Q: The target is the ribosome-associated protein from a member of the Mycoplasmatota, possibly just one domain of it. Its sequence is: MKIVRIDTEFITLGQFLKFTGLIDSGAMAKVFLQDHFVLINGEKEQRRGKKLYPGTQLSINNEVFRVESQ
The starting binder, a nanobody numbered straight along the chain, is: QVQLQESGGGLVQPGGSLRLSCAASGDISGILRVGWYRQAPGHQRELVAVKYVIGRRDYTESVKGRFTISRDNARKMVYLQMNSLKPEDTAVYYCNAAELIFRPNDYDEYNYWGQGTQVTVSS

Modelled complex:
Amino acid sequence: MKIVRIDTEFITLGQFLKFTGLIDSGAMAKVFLQDHFVLINGEKEQRRGKKLYPGTQLSINNEVFRVESQ
Amino acid sequence: QVQLQESGGGLVQPGGSLRLSCAASGDISGILRVGWYRQAPGHQRELVAVKYVIGRRDYTESVKGRFTISRDNARKMVYLQMNSLKPEDTAVYYCNAAELIFRPNDYDEYNYWGQGTQVTVSS
Repeated sequence: MKIVRIDTEFITLGQFLKFTGLIDSGAMAKVFLQDHFVLINGEKEQRRGKKLYPGTQLSINNEVFRVESQ
Repeated sequence: QVQLQESGGGLVQPGGSLRLSCAASGDISGILRVGWYRQAPGHQRELVAVKYVIGRRDYTESVKGRFTISRDNARKMVYLQMNSLKPEDTAVYYCNAAELIFRPNDYDEYNYWGQGTQVTVSS
């Protein structure tokens, strides 16, 4: 499990993909979410604007992440 | 806290190969990016290769096709396979690991560095 630390109230799924290096730009988020299986707290998510708060767990391509506050 | 220790440097002939290893200790769960940098005498430290935790690898142009970065998370190891070595590859090679913290318009980086391992390619 990988820890993604934020110094904000939340990080959106699109921002998360860019921040972790899975995509190069926000414009790629829609394509990425169409082509990959993304689960948030066990439920499939395709909205790049989905807010991820501290304590959120995600699964992307069998990698598990948790968002945590700084 | 993360501590890094490189190994595998040495003297090699042009056209030869070396594999650098970087052993990490401590809690690596927050490391989102790993990399190799090098510094030749009289030059600034430069990026050689970087790997994001998931997905892409990036290389400086002069090493593309010759060098490969890889990672073994279970063993807390980062590797640099260096093939077709040239005299201009002579440098001290440093392992890097980065913790990134998301901020409103940018991010903070906390970088960890090894002490370096010398690679010498002599004709």
Where do the two meet?

A: On the target, the site combines strand residues such as Lys2, Arg5, Glu63 and Phe65 with a helix carrying Phe19 and with nearby loops. It mixes greasy patches with charges of both signs. On the binder, all three CDRs take part. In CDR3, Leu100 and Phe102 pack on the target's Phe19, and Arg103 forms a salt bridge with Asp7. In CDR2, Ile54 packs on Leu22, Glu63 and Phe65, while Arg56 pairs with Asp24. In CDR1, Ser29 shares a backbone hydrogen bond with Ile3. Structures and verdicts alike are computed by a model; no assay stands behind them.

Q: The first candidate is V53P, in CDR2. Is it predicted to be a better binder, a worse binder, or equivalent?

A: Equivalent, by prediction, so the starting design stays the current lead. Val53 packs on the target's Lys2; Pro53 packs on Thr20 and Phe65 instead. Nearby, the binder's Ile54 gains Ile60, but Leu32 loses Phe19 and Ile101 loses Ile6. The gains and losses may roughly cancel.

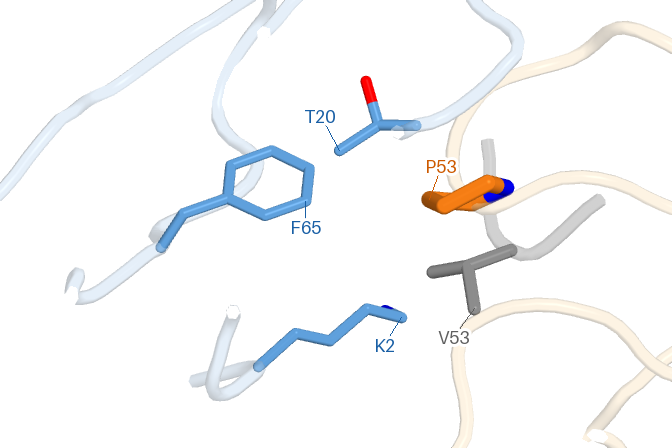
V53P: the old valine is gray, the new proline orange, and the target's Lys2, Thr20 and Phe65 blue. Throughout, dashed lines are the polar contacts of just the one model drawn; the text counts only contacts that most of the models share.

Q: Next is Y52R, also in CDR2. What is its predicted effect on the affinity of the binder for the target?

A: No discernible effect on predicted affinity, and the current lead is unchanged. Tyr52 packs on the target's Gly21. The arginine side chain gives that up and hydrogen-bonds to the backbone of Phe19, a polar contact that probably makes up for the lost packing.

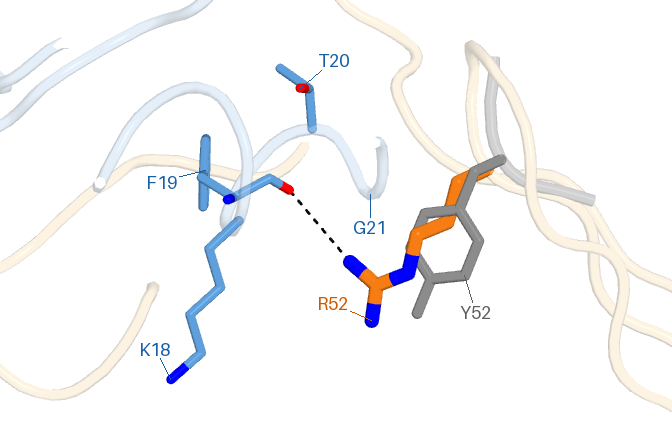
Y52R, drawn with the target's Lys18, Phe19, Thr20 and Gly21.

Q: Moving to CDR3, does the binder bind the target better with L100E, according to the model?

A: No, it is predicted to bind far worse, and the mutation is dropped. Leu100 packs on the target's Phe19. With Glu100 the model finds no placement it trusts, so there are no new contacts to read. A likely reason is that a charged side chain is a poor partner for a greasy aromatic ring.

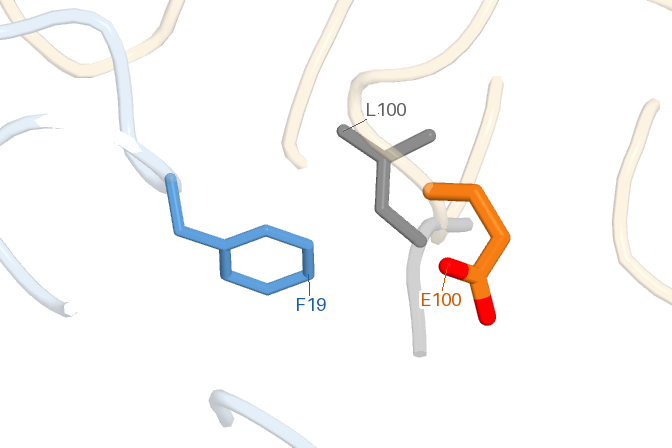
L100E, with the variant laid onto the earlier design's pose beside the target's Phe19.

Q: Does the model say that I28T, in CDR1, affects how the binder binds the target?

A: It seems to: predicted binding improves, and I28T joins the current lead. Ile28 has no steady contact with the target. Thr28 makes a hydrogen bond to Lys2, though through its own backbone rather than its side chain. Arg56 also gains a backbone-to-backbone hydrogen bond with Gly21. The small polar residue seems to suit this spot better than an idle greasy one.

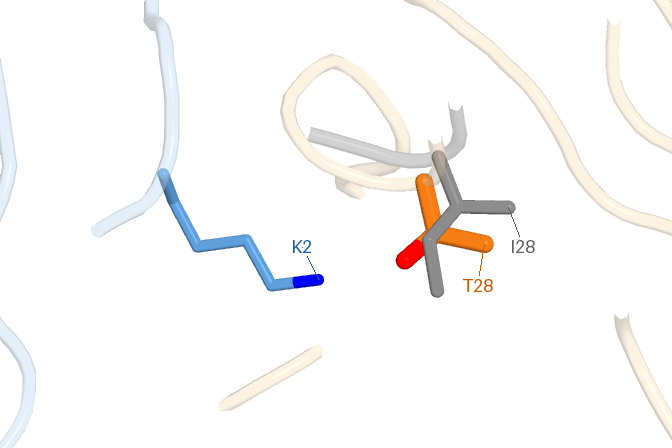
I28T, next to the target's Lys2.

Q: With Thr28 in place, take Y52F. Is it a better binder, a worse binder, or equivalent in the predictions?

A: Predicted equivalent; the current lead keeps its tyrosine. Tyr52 now packs on the target's Thr20 and Gly21, and Phe52 packs on the same pair. The only difference is the hydroxyl group, which therefore seems to matter little here.

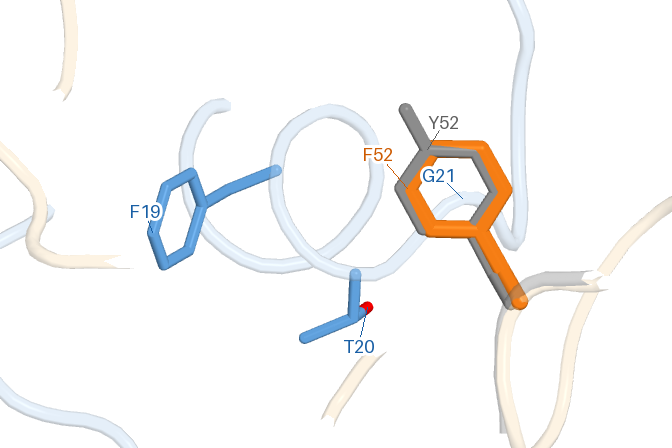
Y52F, with the target's Phe19, Thr20 and Gly21.

Q: In CDR3, what does I101T do to the predicted affinity of the binder for the target?

A: It has no discernible effect, so Ile101 stays. The isoleucine packs on the target's Arg5 and Gln70. The threonine keeps both and also touches Ile6 and Asp7. This position, bordered by polar and charged residues, appears to accept a small polar side chain as readily as a greasy one.

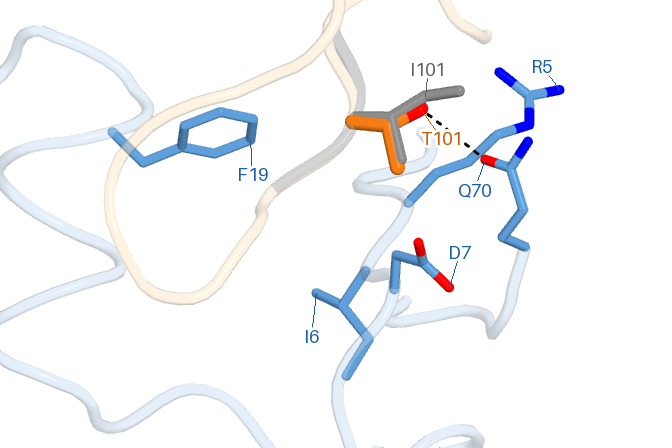
I101T, with the target's Arg5, Ile6, Asp7, Phe19 and Gln70.

Q: Back at position 52, is the binder predicted to bind the target better with Y52T?

A: No, worse, and the current lead stands. Tyr52 packs on Thr20 and Gly21, whereas Thr52 holds no steady contact. Other parts shift too: Glu99 gains a salt bridge with the target's Arg5 and Ile54 gains Gly21, but Ile54 loses Glu63 and Phe65, and Thr28 loses its hydrogen bond to Lys2. Threonine is probably too small to fill the space that larger side chains can reach across.

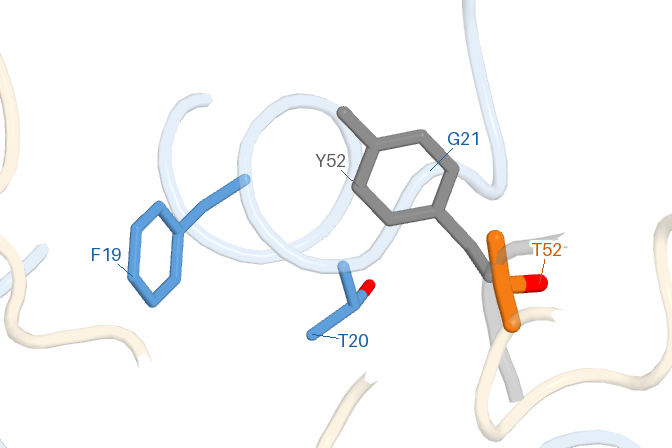
Y52T, with the target's Phe19, Thr20 and Gly21.

Q: Does G55D, a little further along CDR2, appear to affect how the binder binds the target?

A: It seems to: predicted binding weakens, and Gly55 is kept. The glycine lies lightly against the target's Thr20, Gly21 and Leu22; Asp55 has no steady contact. Ser29 gains packing on Ile3 and Val53 on Phe65, yet Tyr52 loses Thr20 and Arg56 loses its backbone hydrogen bond with Gly21. The bulkier, charged side chain may disturb a close fit.

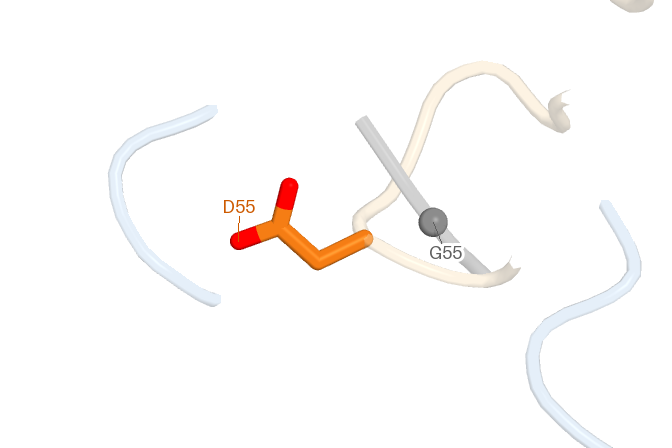
G55D, with the old binder laid onto the new pose; no target residue is close enough to be drawn.

Q: L100V returns to the leucine in CDR3. Does the model call it a better binder, a worse binder, or equivalent?

A: A far worse binder, by prediction, so Leu100 remains. Leucine packs on the target's Phe19, but the valine variant gets no trustworthy placement, leaving its contacts unknown. Valine is still greasy, so its smaller size is the likelier problem.

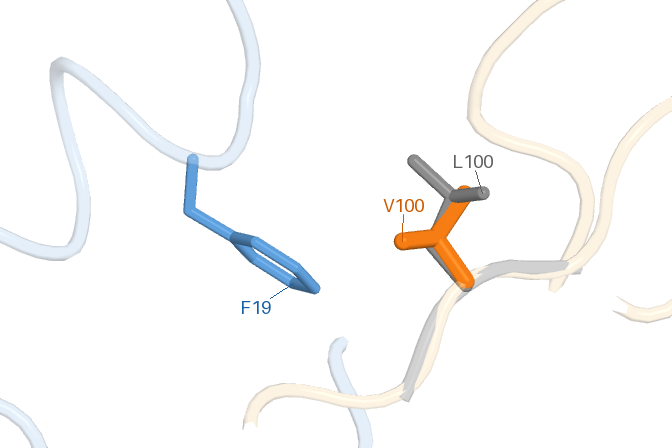
L100V, beside the target's Phe19.

Q: In CDR1, what is the predicted effect of G30Y on the affinity of the binder for the target?

A: Predicted affinity increases, and G30Y joins I28T in the current lead. Gly30 only grazes the target's Ile3. Tyr30 packs on both Ile3 and Arg5, while the binder's Glu99 gains a salt bridge with Arg5. The large aromatic side chain probably helps by covering surface that glycine leaves bare.

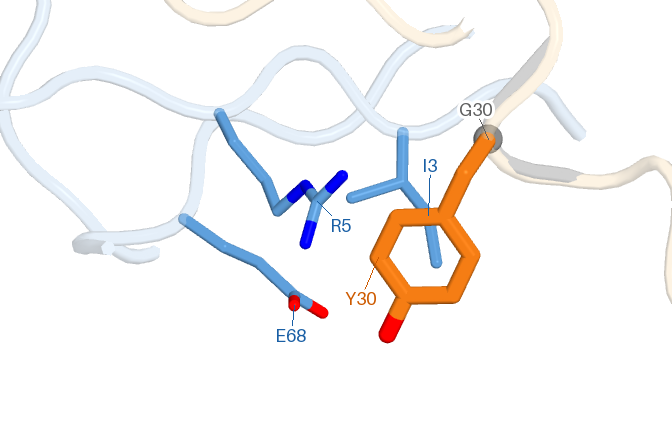
G30Y, with the target's Ile3, Arg5 and Glu68.

Q: V53P can now be tried again, on a lead carrying Thr28 and Tyr30. Does the binder bind the target better with it, in the predictions?

A: No, worse this time, and Val53 stays. Val53 only skims Lys2 in this lead, and Pro53 again packs on Thr20 and Phe65, with Ile54 again gaining Ile60. But Thr28 loses its hydrogen bond to Lys2, Arg56 loses its own with Gly21, and Tyr52 loses Thr20. Those losses plausibly outweigh the new packing; the two hydrogen bonds were not there to lose in the starting design.

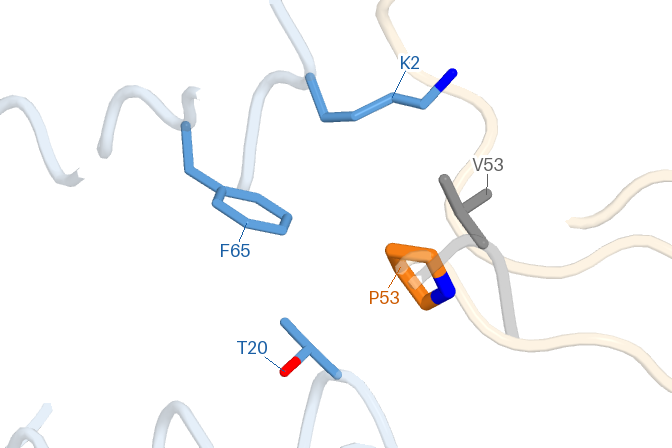
V53P on the later lead, with the target's Lys2, Thr20 and Phe65.

Q: Does I54L, in the middle of CDR2, look likely to affect how the binder binds the target?

A: It seems to: predicted binding improves, and the current lead now carries I28T, G30Y and I54L. Ile54 packs on Leu22, Glu63 and Phe65. Leu54 keeps all three, adds Thr20 and Ile60, and gains a backbone-to-backbone hydrogen bond with Thr20. Val53 also picks up Thr20 and Phe65, and Arg56 packs on Gly21. The two side chains are equally greasy and equal in size, so leucine's different shape probably fits this patch better.

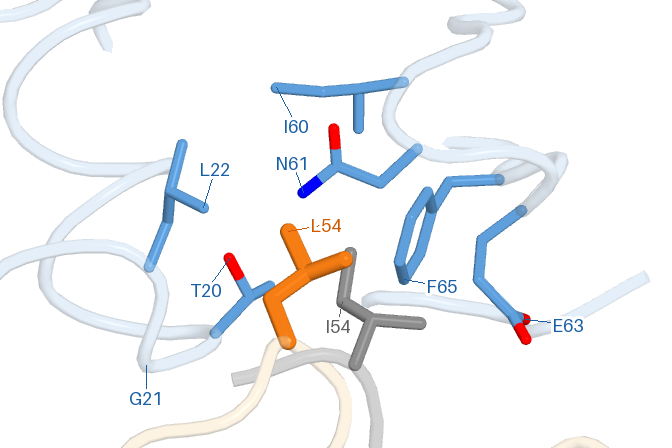
I54L, with the target's Thr20, Gly21, Leu22, Ile60, Asn61, Glu63 and Phe65.

Q: On this lead, I101T comes round once more. Is it a better binder, a worse binder, or equivalent, as predicted?

A: Equivalent again, and isoleucine is kept. Ile101 packs on the target's Arg5 and Gln70; Thr101 holds both and adds Ile6. As before, losing some greasy bulk here seems to cost little.

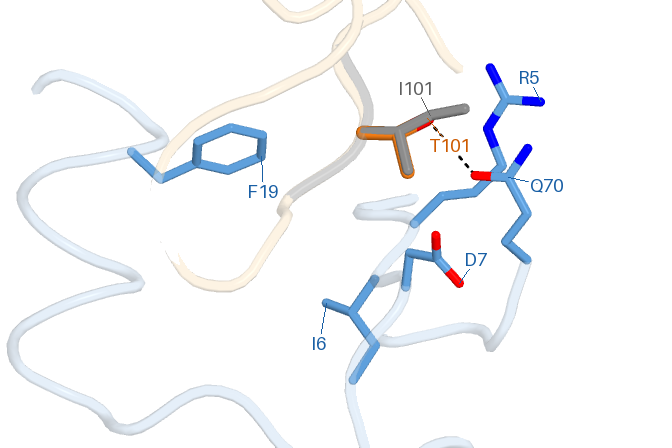
I101T on the later lead, with the target's Arg5, Ile6, Asp7, Phe19 and Gln70.

Q: What about I101E at the same position: how does it change the predicted affinity of the binder for the target?

A: Predicted affinity decreases sharply, and the mutation is rejected. Glu101 still packs on Arg5 and Gln70, but its negative charge sits close to the target's Asp7, which is also negative. That repulsion is a likely cause, since uncharged threonine is tolerated. Phe102 also loses its packing on Thr8, and the binder's Arg71 comes near the like-charged Lys2.

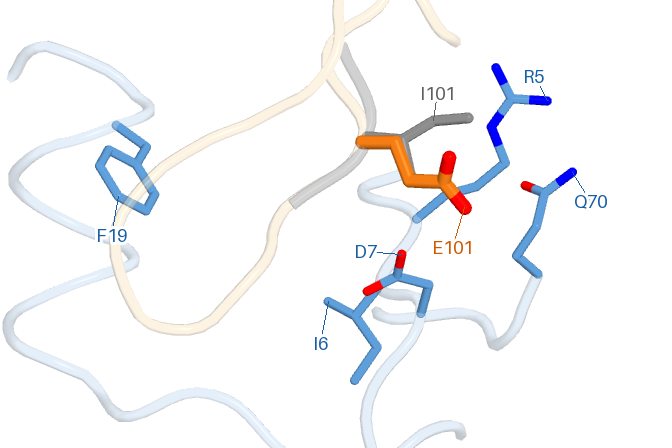
I101E, with the target's Arg5, Ile6, Asp7, Phe19 and Gln70.

Q: And Y52E: does the binder bind the target better with it, according to the model?

A: No, far worse, so Tyr52 stays. Glu52 still packs on Gly21, as the tyrosine does, but Leu54 loses its backbone hydrogen bond with Thr20 and Arg56 loses its own with Gly21. The negative charge may be what this spot resists, given that arginine was tolerated on an earlier lead.

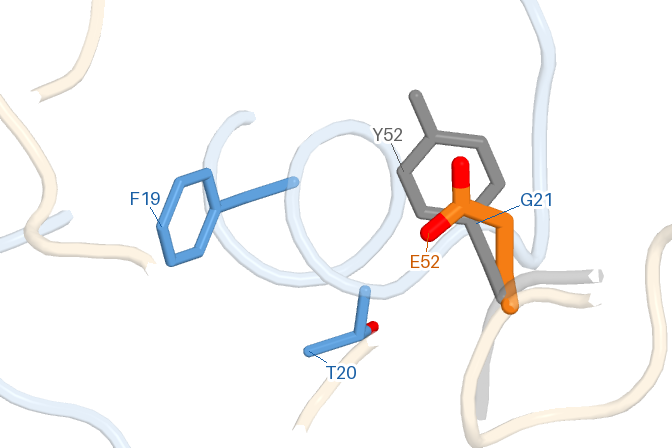
Y52E, with the target's Phe19, Thr20 and Gly21.

Q: Does V53S appear to affect how the binder binds the target?

A: It seems to: predicted binding weakens, and valine is retained. Val53 now packs on Lys2, Thr20 and Phe65. Ser53 keeps Phe65 and forms a backbone-to-backbone hydrogen bond with Thr20, but loses its packing on Lys2 and Thr20. The smaller, more polar side chain probably gives up useful greasy contact.

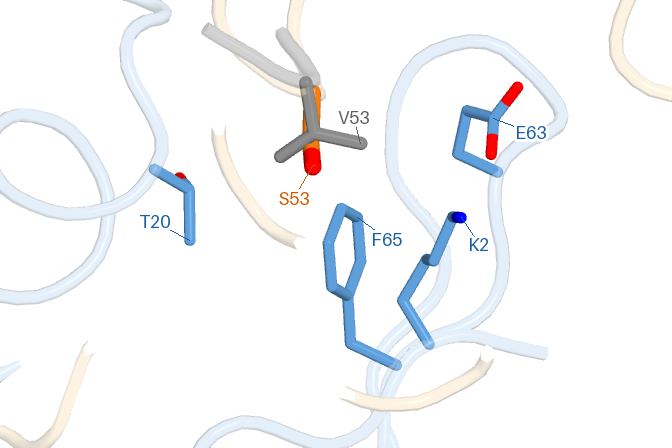
V53S, with the target's Lys2, Thr20, Glu63 and Phe65.

Q: L100F puts a larger greasy residue at position 100. Better binder, worse binder, or equivalent, by prediction?

A: A far worse binder, and the current lead is unchanged. Leu100 packs on the target's Phe19; Phe100 loses that and merely grazes Arg5. Leu32 lets go of Phe19 too, and the backbone hydrogen bonds from Leu54 to Thr20 and Arg56 to Gly21 disappear. The aromatic ring is probably too big for the space leucine fills.

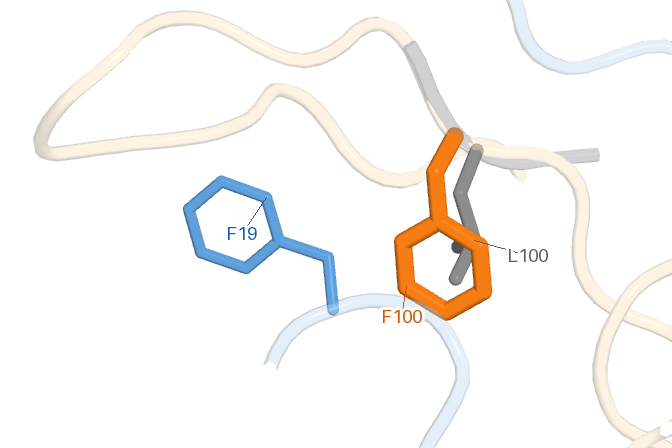
L100F, beside the target's Phe19.

Q: Which design is best overall, then?

A: The lead with I28T, G30Y and I54L, predicted to be far better than the starting design. Its sequence is: QVQLQESGGGLVQPGGSLRLSCAASGDTSYILRVGWYRQAPGHQRELVAVKYVLGRRDYTESVKGRFTISRDNARKMVYLQMNSLKPEDTAVYYCNAAELIFRPNDYDEYNYWGQGTQVTVSS

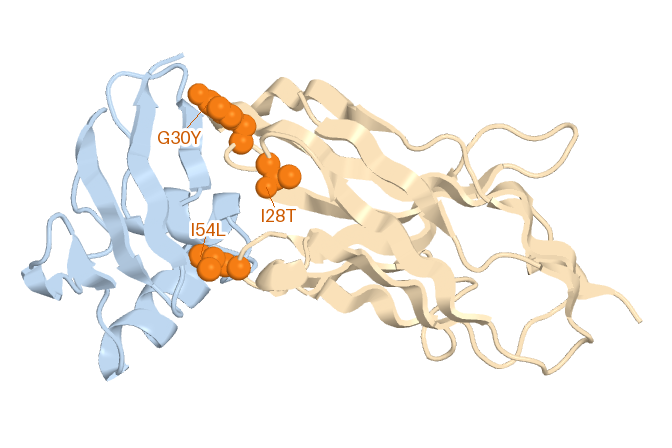
The whole final complex, with the target pale blue, the binder pale orange, and the side chains that differ from the start as orange spheres.

Q: What does this target want from a binder?

A: The predictions favor a leucine at position 100, against the target's Phe19: glutamate, valine and phenylalanine all fare far worse there. They favor leucine at 54, over the greasy patch around Leu22, Ile60 and Phe65, and tyrosine at 30, across Ile3 and Arg5. Threonine at 28 helps, though its visible contact is through the backbone.

Position 52 favors a large side chain without negative charge: phenylalanine and arginine match tyrosine, threonine is worse and glutamate far worse. Position 101 takes isoleucine or threonine, but an acid near Asp7 is best avoided. At 53, valine is the safest choice; serine is worse, and proline's effect depends on the rest of the design. Gly55 is best left alone, at least as far as aspartate shows.

Phe102, packed on Phe19 and its neighbors, and the salt bridges from Arg56 to Asp24 and Arg103 to Asp7 also belong to the final interface. None of these three was varied, so their importance is inferred from contacts alone.